Designing a nanobody against a Paraburkholderia DUF2795 domain-containing protein

Target sequence, possibly one domain of the protein: MTASAIPGESIDLQIADLLSEVQFPTNKDALVDAAREAGASNEVLSMLDGMPEQDYVDIASVTRLLGSNYGPGLAG

Starting nanobody, numbered sequentially along the chain: QVQLVESGGALVQPGGSLRLSCAASGRTSGILAVRWYRQAPGKEREWVAYINLDDGETLYEDSVKGRFTISRDDARNTVYLQMNSLKPEDTAVYYCAALQGLPDRFKKYWGQGTQVTVSS

Predicted complex (target, then binder):
Amino acid sequence: MTASAIPGESIDLQIADLLSEVQFPTNKDALVDAAREAGASNEVLSMLDGMPEQDYVDIASVTRLLGSNYGPGLAG
Amino acid sequence: QVQLVESGGALVQPGGSLRLSCAASGRTSGILAVRWYRQAPGKEREWVAYINLDDGETLYEDSVKGRFTISRDDARNTVYLQMNSLKPEDTAVYYCAALQGLPDRFKKYWGQGTQVTVSS
Repeated sequence: MTASAIPGESIDLQIADLLSEVQFPTNKDALVDAAREAGASNEVLSMLDGMPEQDYVDIASVTRLLGSNYGPGLAG
Repeated sequence: QVQLVESGGALVQPGGSLRLSCAASGRTSGILAVRWYRQAPGKEREWVAYINLDDGETLYEDSVKGRFTISRDDARNTVYLQMNSLKPEDTAVYYCAALQGLPDRFKKYWGQGTQVTVSS
């Protein structure tokens, strides 16, 4: 079930929310498509569209590239 | 995994108040944020309120600002939505959703929803 974007939510959490819907391995086009269907902000869409065209085998490969604070191994 | 159970929905008159609860159970470590949504008949689900469980930041959709307050009780693994000055337009099924960070993925969980009806 797709949730609407939350105005003012940090980009890190917006990315984490998107990635919760993604099955790995994945690629840029699939991430952009998923984000667009989920109603992601233009900022998130732009960040995803700027990613290298390659296979992303795990969530860390994406979060490391985007500089997210909520990558694998988060405090919990 | 994580189970979310909403409660507190009821029939209430305009101007009334309700407090909804979103209780989390299971492996609840790593929950980053909790969000409330609502869905009225024939409408798309819309976001209502949000709390960041790391820093406590809260955000509200414009139509509920000043009337709704989201809060947390970490000891009970529960997030609350206090709804004051209720209007017929607030009638909807209210859902909570939690976003969890795990070592290898993010997971999102939804509750089953609780019905709020505001009517004379």

All structures and binding outcomes here are a model's predictions, plausible but unmeasured.

1. What happens with the nanobody substitutions R35F, L59I and D104A? R35 touches target I6 and forms salt bridges with E9 and D17, L59 rests on target G8 and E9, and D104 grazes target I59 and P72. The mutant is a poorer predicted binder, so the start remains the working design. No reliable pose emerges, possibly because phenylalanine cannot pair with the two acids.

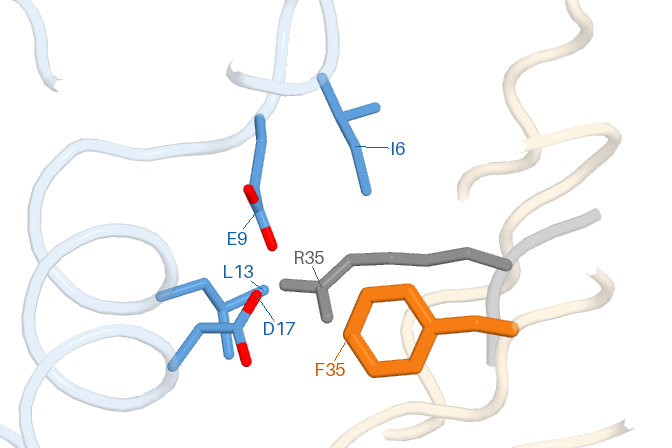
R35F beside target I6, E9, L13 and D17, with the old side chain gray, the new one orange and target residues blue. These views use one predicted model apiece and draw its polar contacts as dashes; the text counts only contacts that most of the models share.

2. How do L32N, G101A and F106Y fare? L32 touches target L13 and Y70, G101 has no steady partner, and F106 nestles among target A16, L19, S20, I59, Y70 and G71. This mutant underperforms in silico and cannot be placed confidently. Polar asparagine may suit leucine's hydrophobic neighbors poorly.

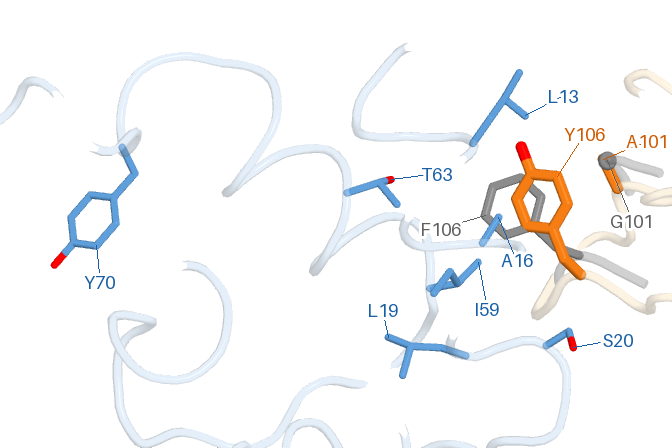
F106Y and G101A, with target residues including A16, L19, I59 and Y70.

3. What do N52L, L59F and L99F do together? N52 brushes target L13 and Y70, L59 meets target G8 and E9, and L99 lies against target A16 and D17. Predicted binding is poorer, and the pose is uncertain. Rigid rings may fit badly where the leucines sat.

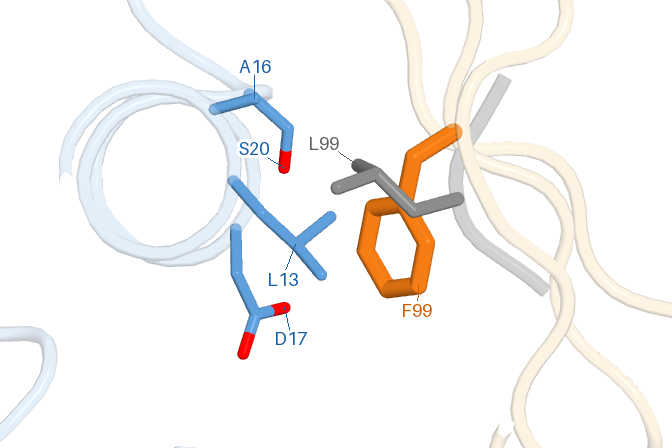
L99F beside target L13, A16, D17 and S20.

4. What about A33V, D54I and R105G? The old residues only graze target L13, Y70 and I59, respectively. The mutant performs about the same in silico, and the working design stays. V33 now presses against target L13 while the binder's Y50 loses that contact, so gain and loss may cancel.

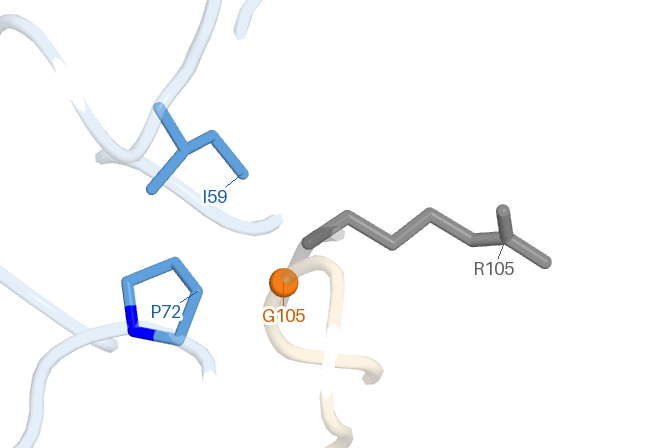
R105G near target I59 and P72.

5. How do A33V and R105G behave alongside L99N? A33 and R105 lightly touch target L13 and I59, respectively, while L99 covers helical target residues A16 and D17. The result is a poorer predicted binder with no dependable pose. Since mutant 4 tolerates the other two substitutions, suspicion falls on losing the hydrophobic L99.

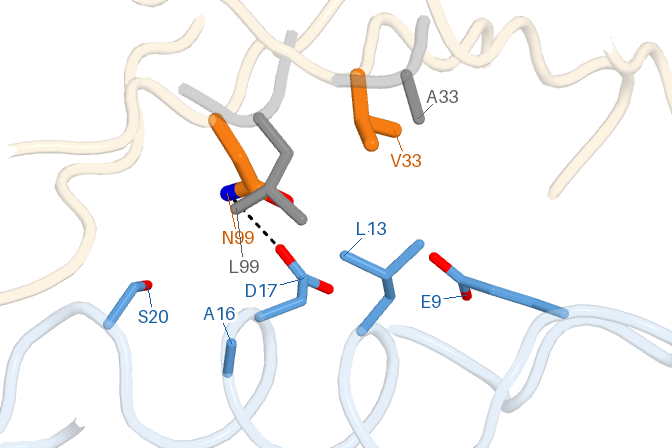
L99N and A33V, with target E9, L13, A16, D17 and S20.

6. What follows from G30W, D104F and K108N? G30 skims target A75, D104 skims target I59 and P72, and K108 forms salt bridges with target D17 and E21. The mutant underperforms badly in silico, and its placement is unresolved. Removing lysine's charge is a plausible cause, though two new aromatic rings could also interfere.

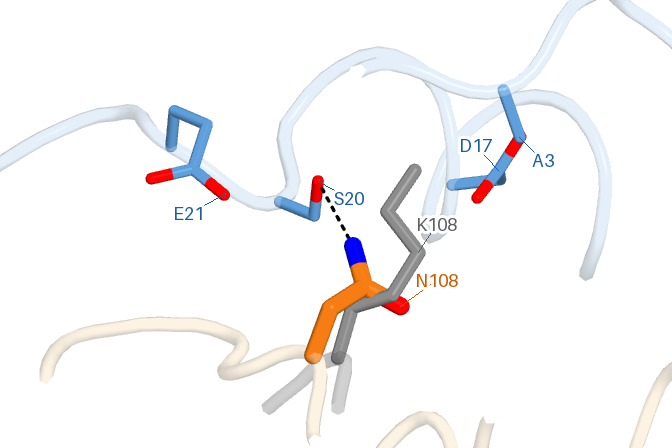
K108N beside target A3, D17, S20 and E21.

7. Do L32V, N52W and L99H change the prediction? L32 and, more faintly, N52 touch target L13 and Y70, while L99 meets target A16 and D17. This is a far poorer predicted binder, without a trustworthy pose. Shortening one leucine and making the other polar may weaken hydrophobic packing, and tryptophan may crowd the site.

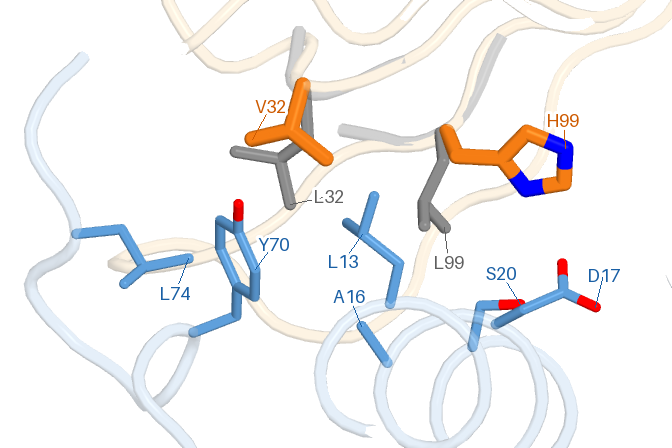
L99H and L32V laid onto the earlier design's pose, with target residues including L13, A16, D17 and Y70.

8. Where do Y50V, D54M and L99R lead? Y50 contacts target I6, E9 and L13, D54 grazes target Y70, and L99 sits on target A16 and D17. The mutant underperforms in silico, leaving its contacts uncertain. Arginine could in principle pair with target D17, but every L99 replacement so far accompanies a setback, suggesting that leucine's shape matters.

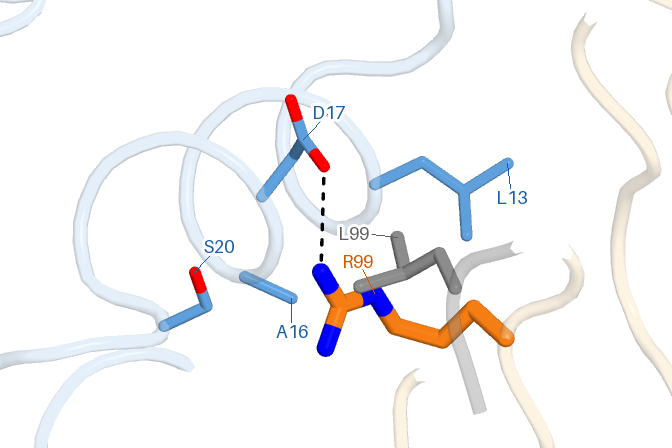
L99R beside target L13, A16, D17 and S20.

9. What if A33V and D54I are joined by F106Y? A33 and D54 brush target L13 and Y70, respectively, and F106 in CDR3 contacts target A16, L19, S20, I59, Y70 and G71. The mutant is a better predicted binder and becomes the working design. V33 settles against target L13, I54 finds no steady partner, and Y106 trades target Y70 and G71 for T63. The binder's R35 and Y50 lose packing against target D17 and I6, respectively. Comparison with mutant 4 hints that tyrosine's hydroxyl suits this partly polar patch, in which case its companions would explain mutant 2.

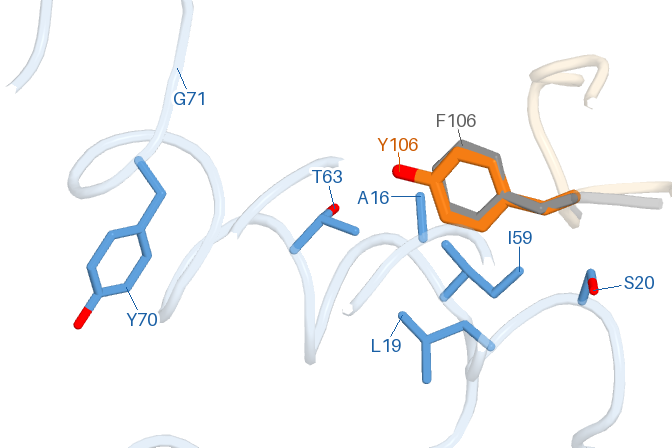
F106Y among target A16, L19, S20, I59, T63, Y70 and G71.

10. How does the pair R35K and G101L perform? R35 touches target I6 and bridges to E9 and D17, while G101 in CDR3 has no consistent contact. It outperforms the working design by a wide margin in silico, and both substitutions are kept. K35 retains target I6 and the D17 salt bridge, and L101 reaches target G71 and P72. The added packing may outweigh the lost E9 bridge, although neither substitution is tested alone.

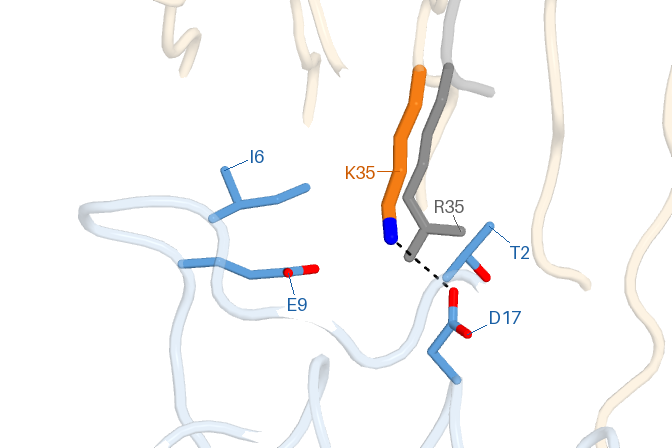
R35K beside target T2, I6, E9 and D17.

11. What comes of S29A, R105G and K107E? S29 has no steady partner, R105 grazes target I59 and P72, and K107 grazes target S20. A better predicted binder results, and all three carry forward. A29 and E107 make no stable contact and G105 stays peripheral, so the contacts do not explain the gain.

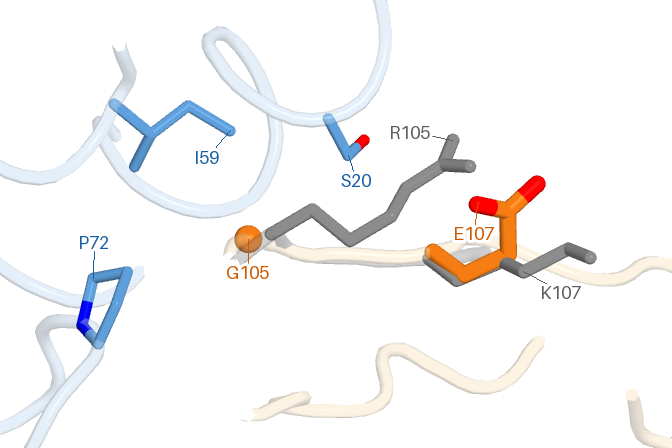
R105G and K107E near target S20, I59 and P72.

12. What is the effect of L59F, P103I and G105A? L59 rests on target G8 and E9, P103 skims target P72 and G73, and G105 skims target I59 and P72. The mutant underperforms in silico. The binder's F59 and Y50 both gain target I6, so extra contact is no guarantee of improvement. Replacing proline and glycine may disturb the shape of CDR3.

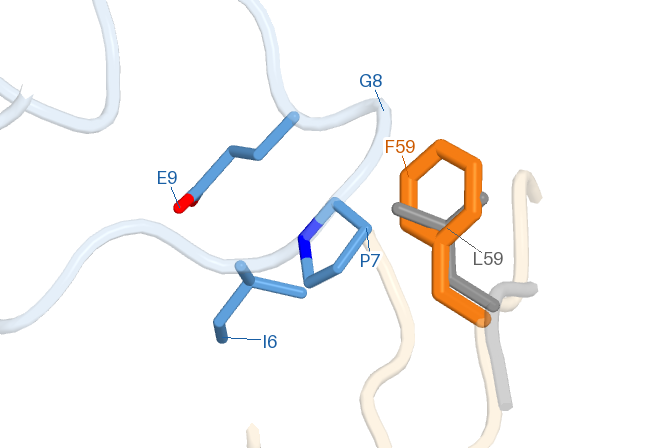
L59F beside target I6, P7, G8 and E9.

13. How does CDR2 respond to Y50W, I54W and L59Y? In the working design, Y50 touches target E9, I54 now meets target Y70, and L59 lies on target G8 and E9. Predicted binding is far poorer, with no convincing pose. Three larger rings may be too much bulk against these target loops.

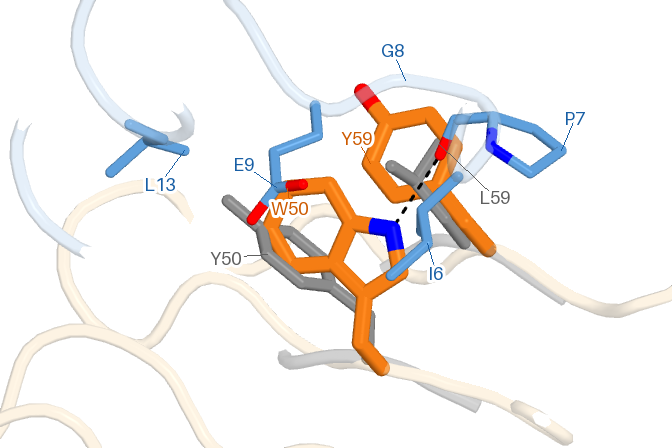
Y50W and L59Y, with target I6, P7, G8, E9 and L13.

14. And with Y50F, N52W and L59H? Y50 contacts target E9, N52 now hydrogen-bonds to target Y70, and L59 contacts target G8 and E9. The mutant is a much poorer predicted binder and cannot be reliably positioned. As in mutant 7, tryptophan may fit poorly in place of the small, polar N52, though the other substitutions could contribute.

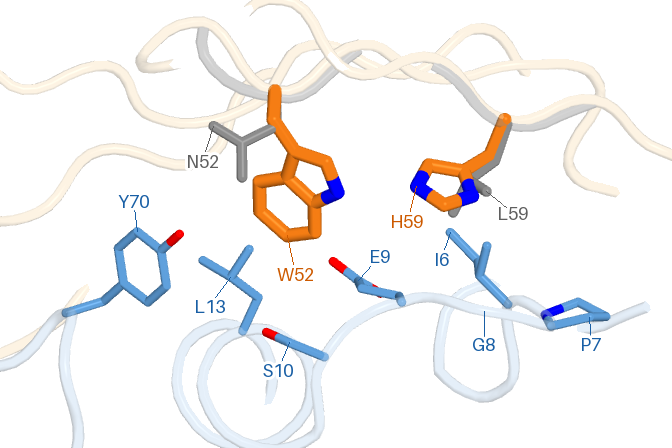
L59H and N52W laid onto the earlier design's pose, with target residues including G8, E9, L13 and Y70.

15. What do L102T and G105R bring? L102 lightly touches target P72, and G105 brushes target I59 and P72. In silico, the pair underperforms. T102 has no steady contact, and R105 only skims target L19, S20, V22, I59 and P72. The loop may benefit from glycine's flexibility, but the contacts offer no clear explanation.

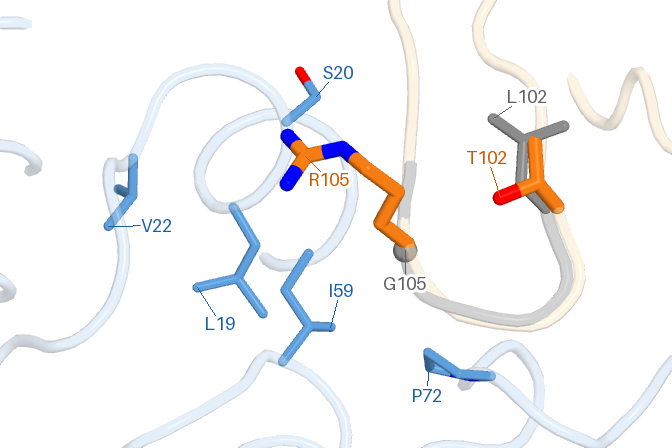
G105R and L102T near target L19, S20, V22, I59 and P72.

16. How do I54M, L59Y and G105W compare? I54 leans on target Y70, L59 meets target G8 and E9, and G105 grazes target I59 and P72. They give a far poorer predicted binder. Y59 exchanges target E9 for I6, which the binder's Y50 also gains, and W105 stays peripheral. Target Y70 loses both its packing with position 54 and its hydrogen bond with N52, which may account for the drop.

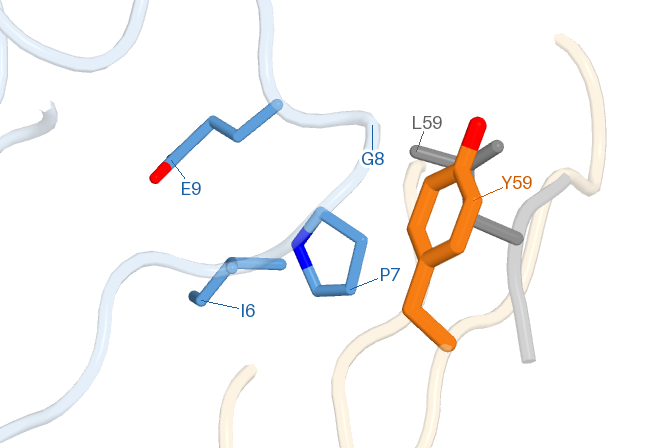
L59Y beside target I6, P7, G8 and E9.

17. What results from D104T, G105R and Y106F? D104 and G105 brush target I59 and P72, while Y106 contacts target A16, L19, S20, I59, T63 and Y70 and hydrogen-bonds to the Y70 backbone. The mutant underperforms heavily in silico. F106 gains target G71 and P72 but loses T63 and the hydrogen bond, and the binder's N52 also loses its bond to Y70. With T104 and R105 still peripheral, the missing hydroxyl is a likely, though unisolated, cause.

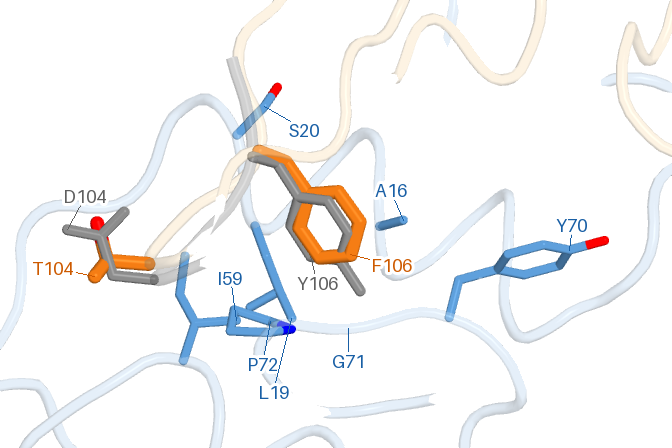
Y106F and D104T, with target A16, L19, S20, I59, Y70, G71 and P72.

The best design overall is mutant 11, carrying S29A, A33V, R35K, D54I, G101L, R105G, F106Y and K107E. It is a far better predicted binder than the start, with a moderately confident interface.

Its sequence: QVQLVESGGALVQPGGSLRLSCAASGRTAGILVVKWYRQAPGKEREWVAYINLIDGETLYEDSVKGRFTISRDDARNTVYLQMNSLKPEDTAVYYCAALQLLPDGYEKYWGQGTQVTVSS

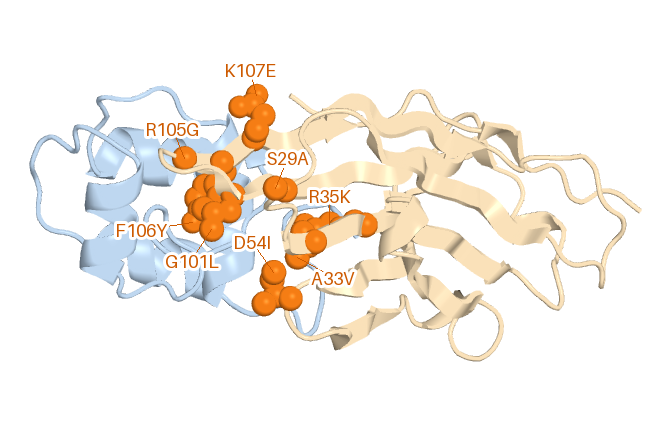
The final complex, with the target pale blue, the binder pale orange and side chains that differ from the start as orange spheres.

For this target, the predictions favor aliphatic side chains against the helix: binder L32 and V33 on target L13, and L99 on target A16 and D17. They favor positive charge beside its acids, with K35 paired to target D17 and K108 to D17 and E21. Tyrosine is preferred at binder position 106, where it packs between helices and bonds to the backbone of target Y70. The binder's polar N52 and hydrophobic I54 and L101 also hold Y70, while its W47, Y50 and L59 cover the target loop from I6 to E9.

Because substitutions come in groups, the cautions are tentative. The predictions disfavor removing the charge at binder position 35 or 108, replacing L32, L59 or L99, crowding CDR2 with larger rings, and giving up glycine at 105.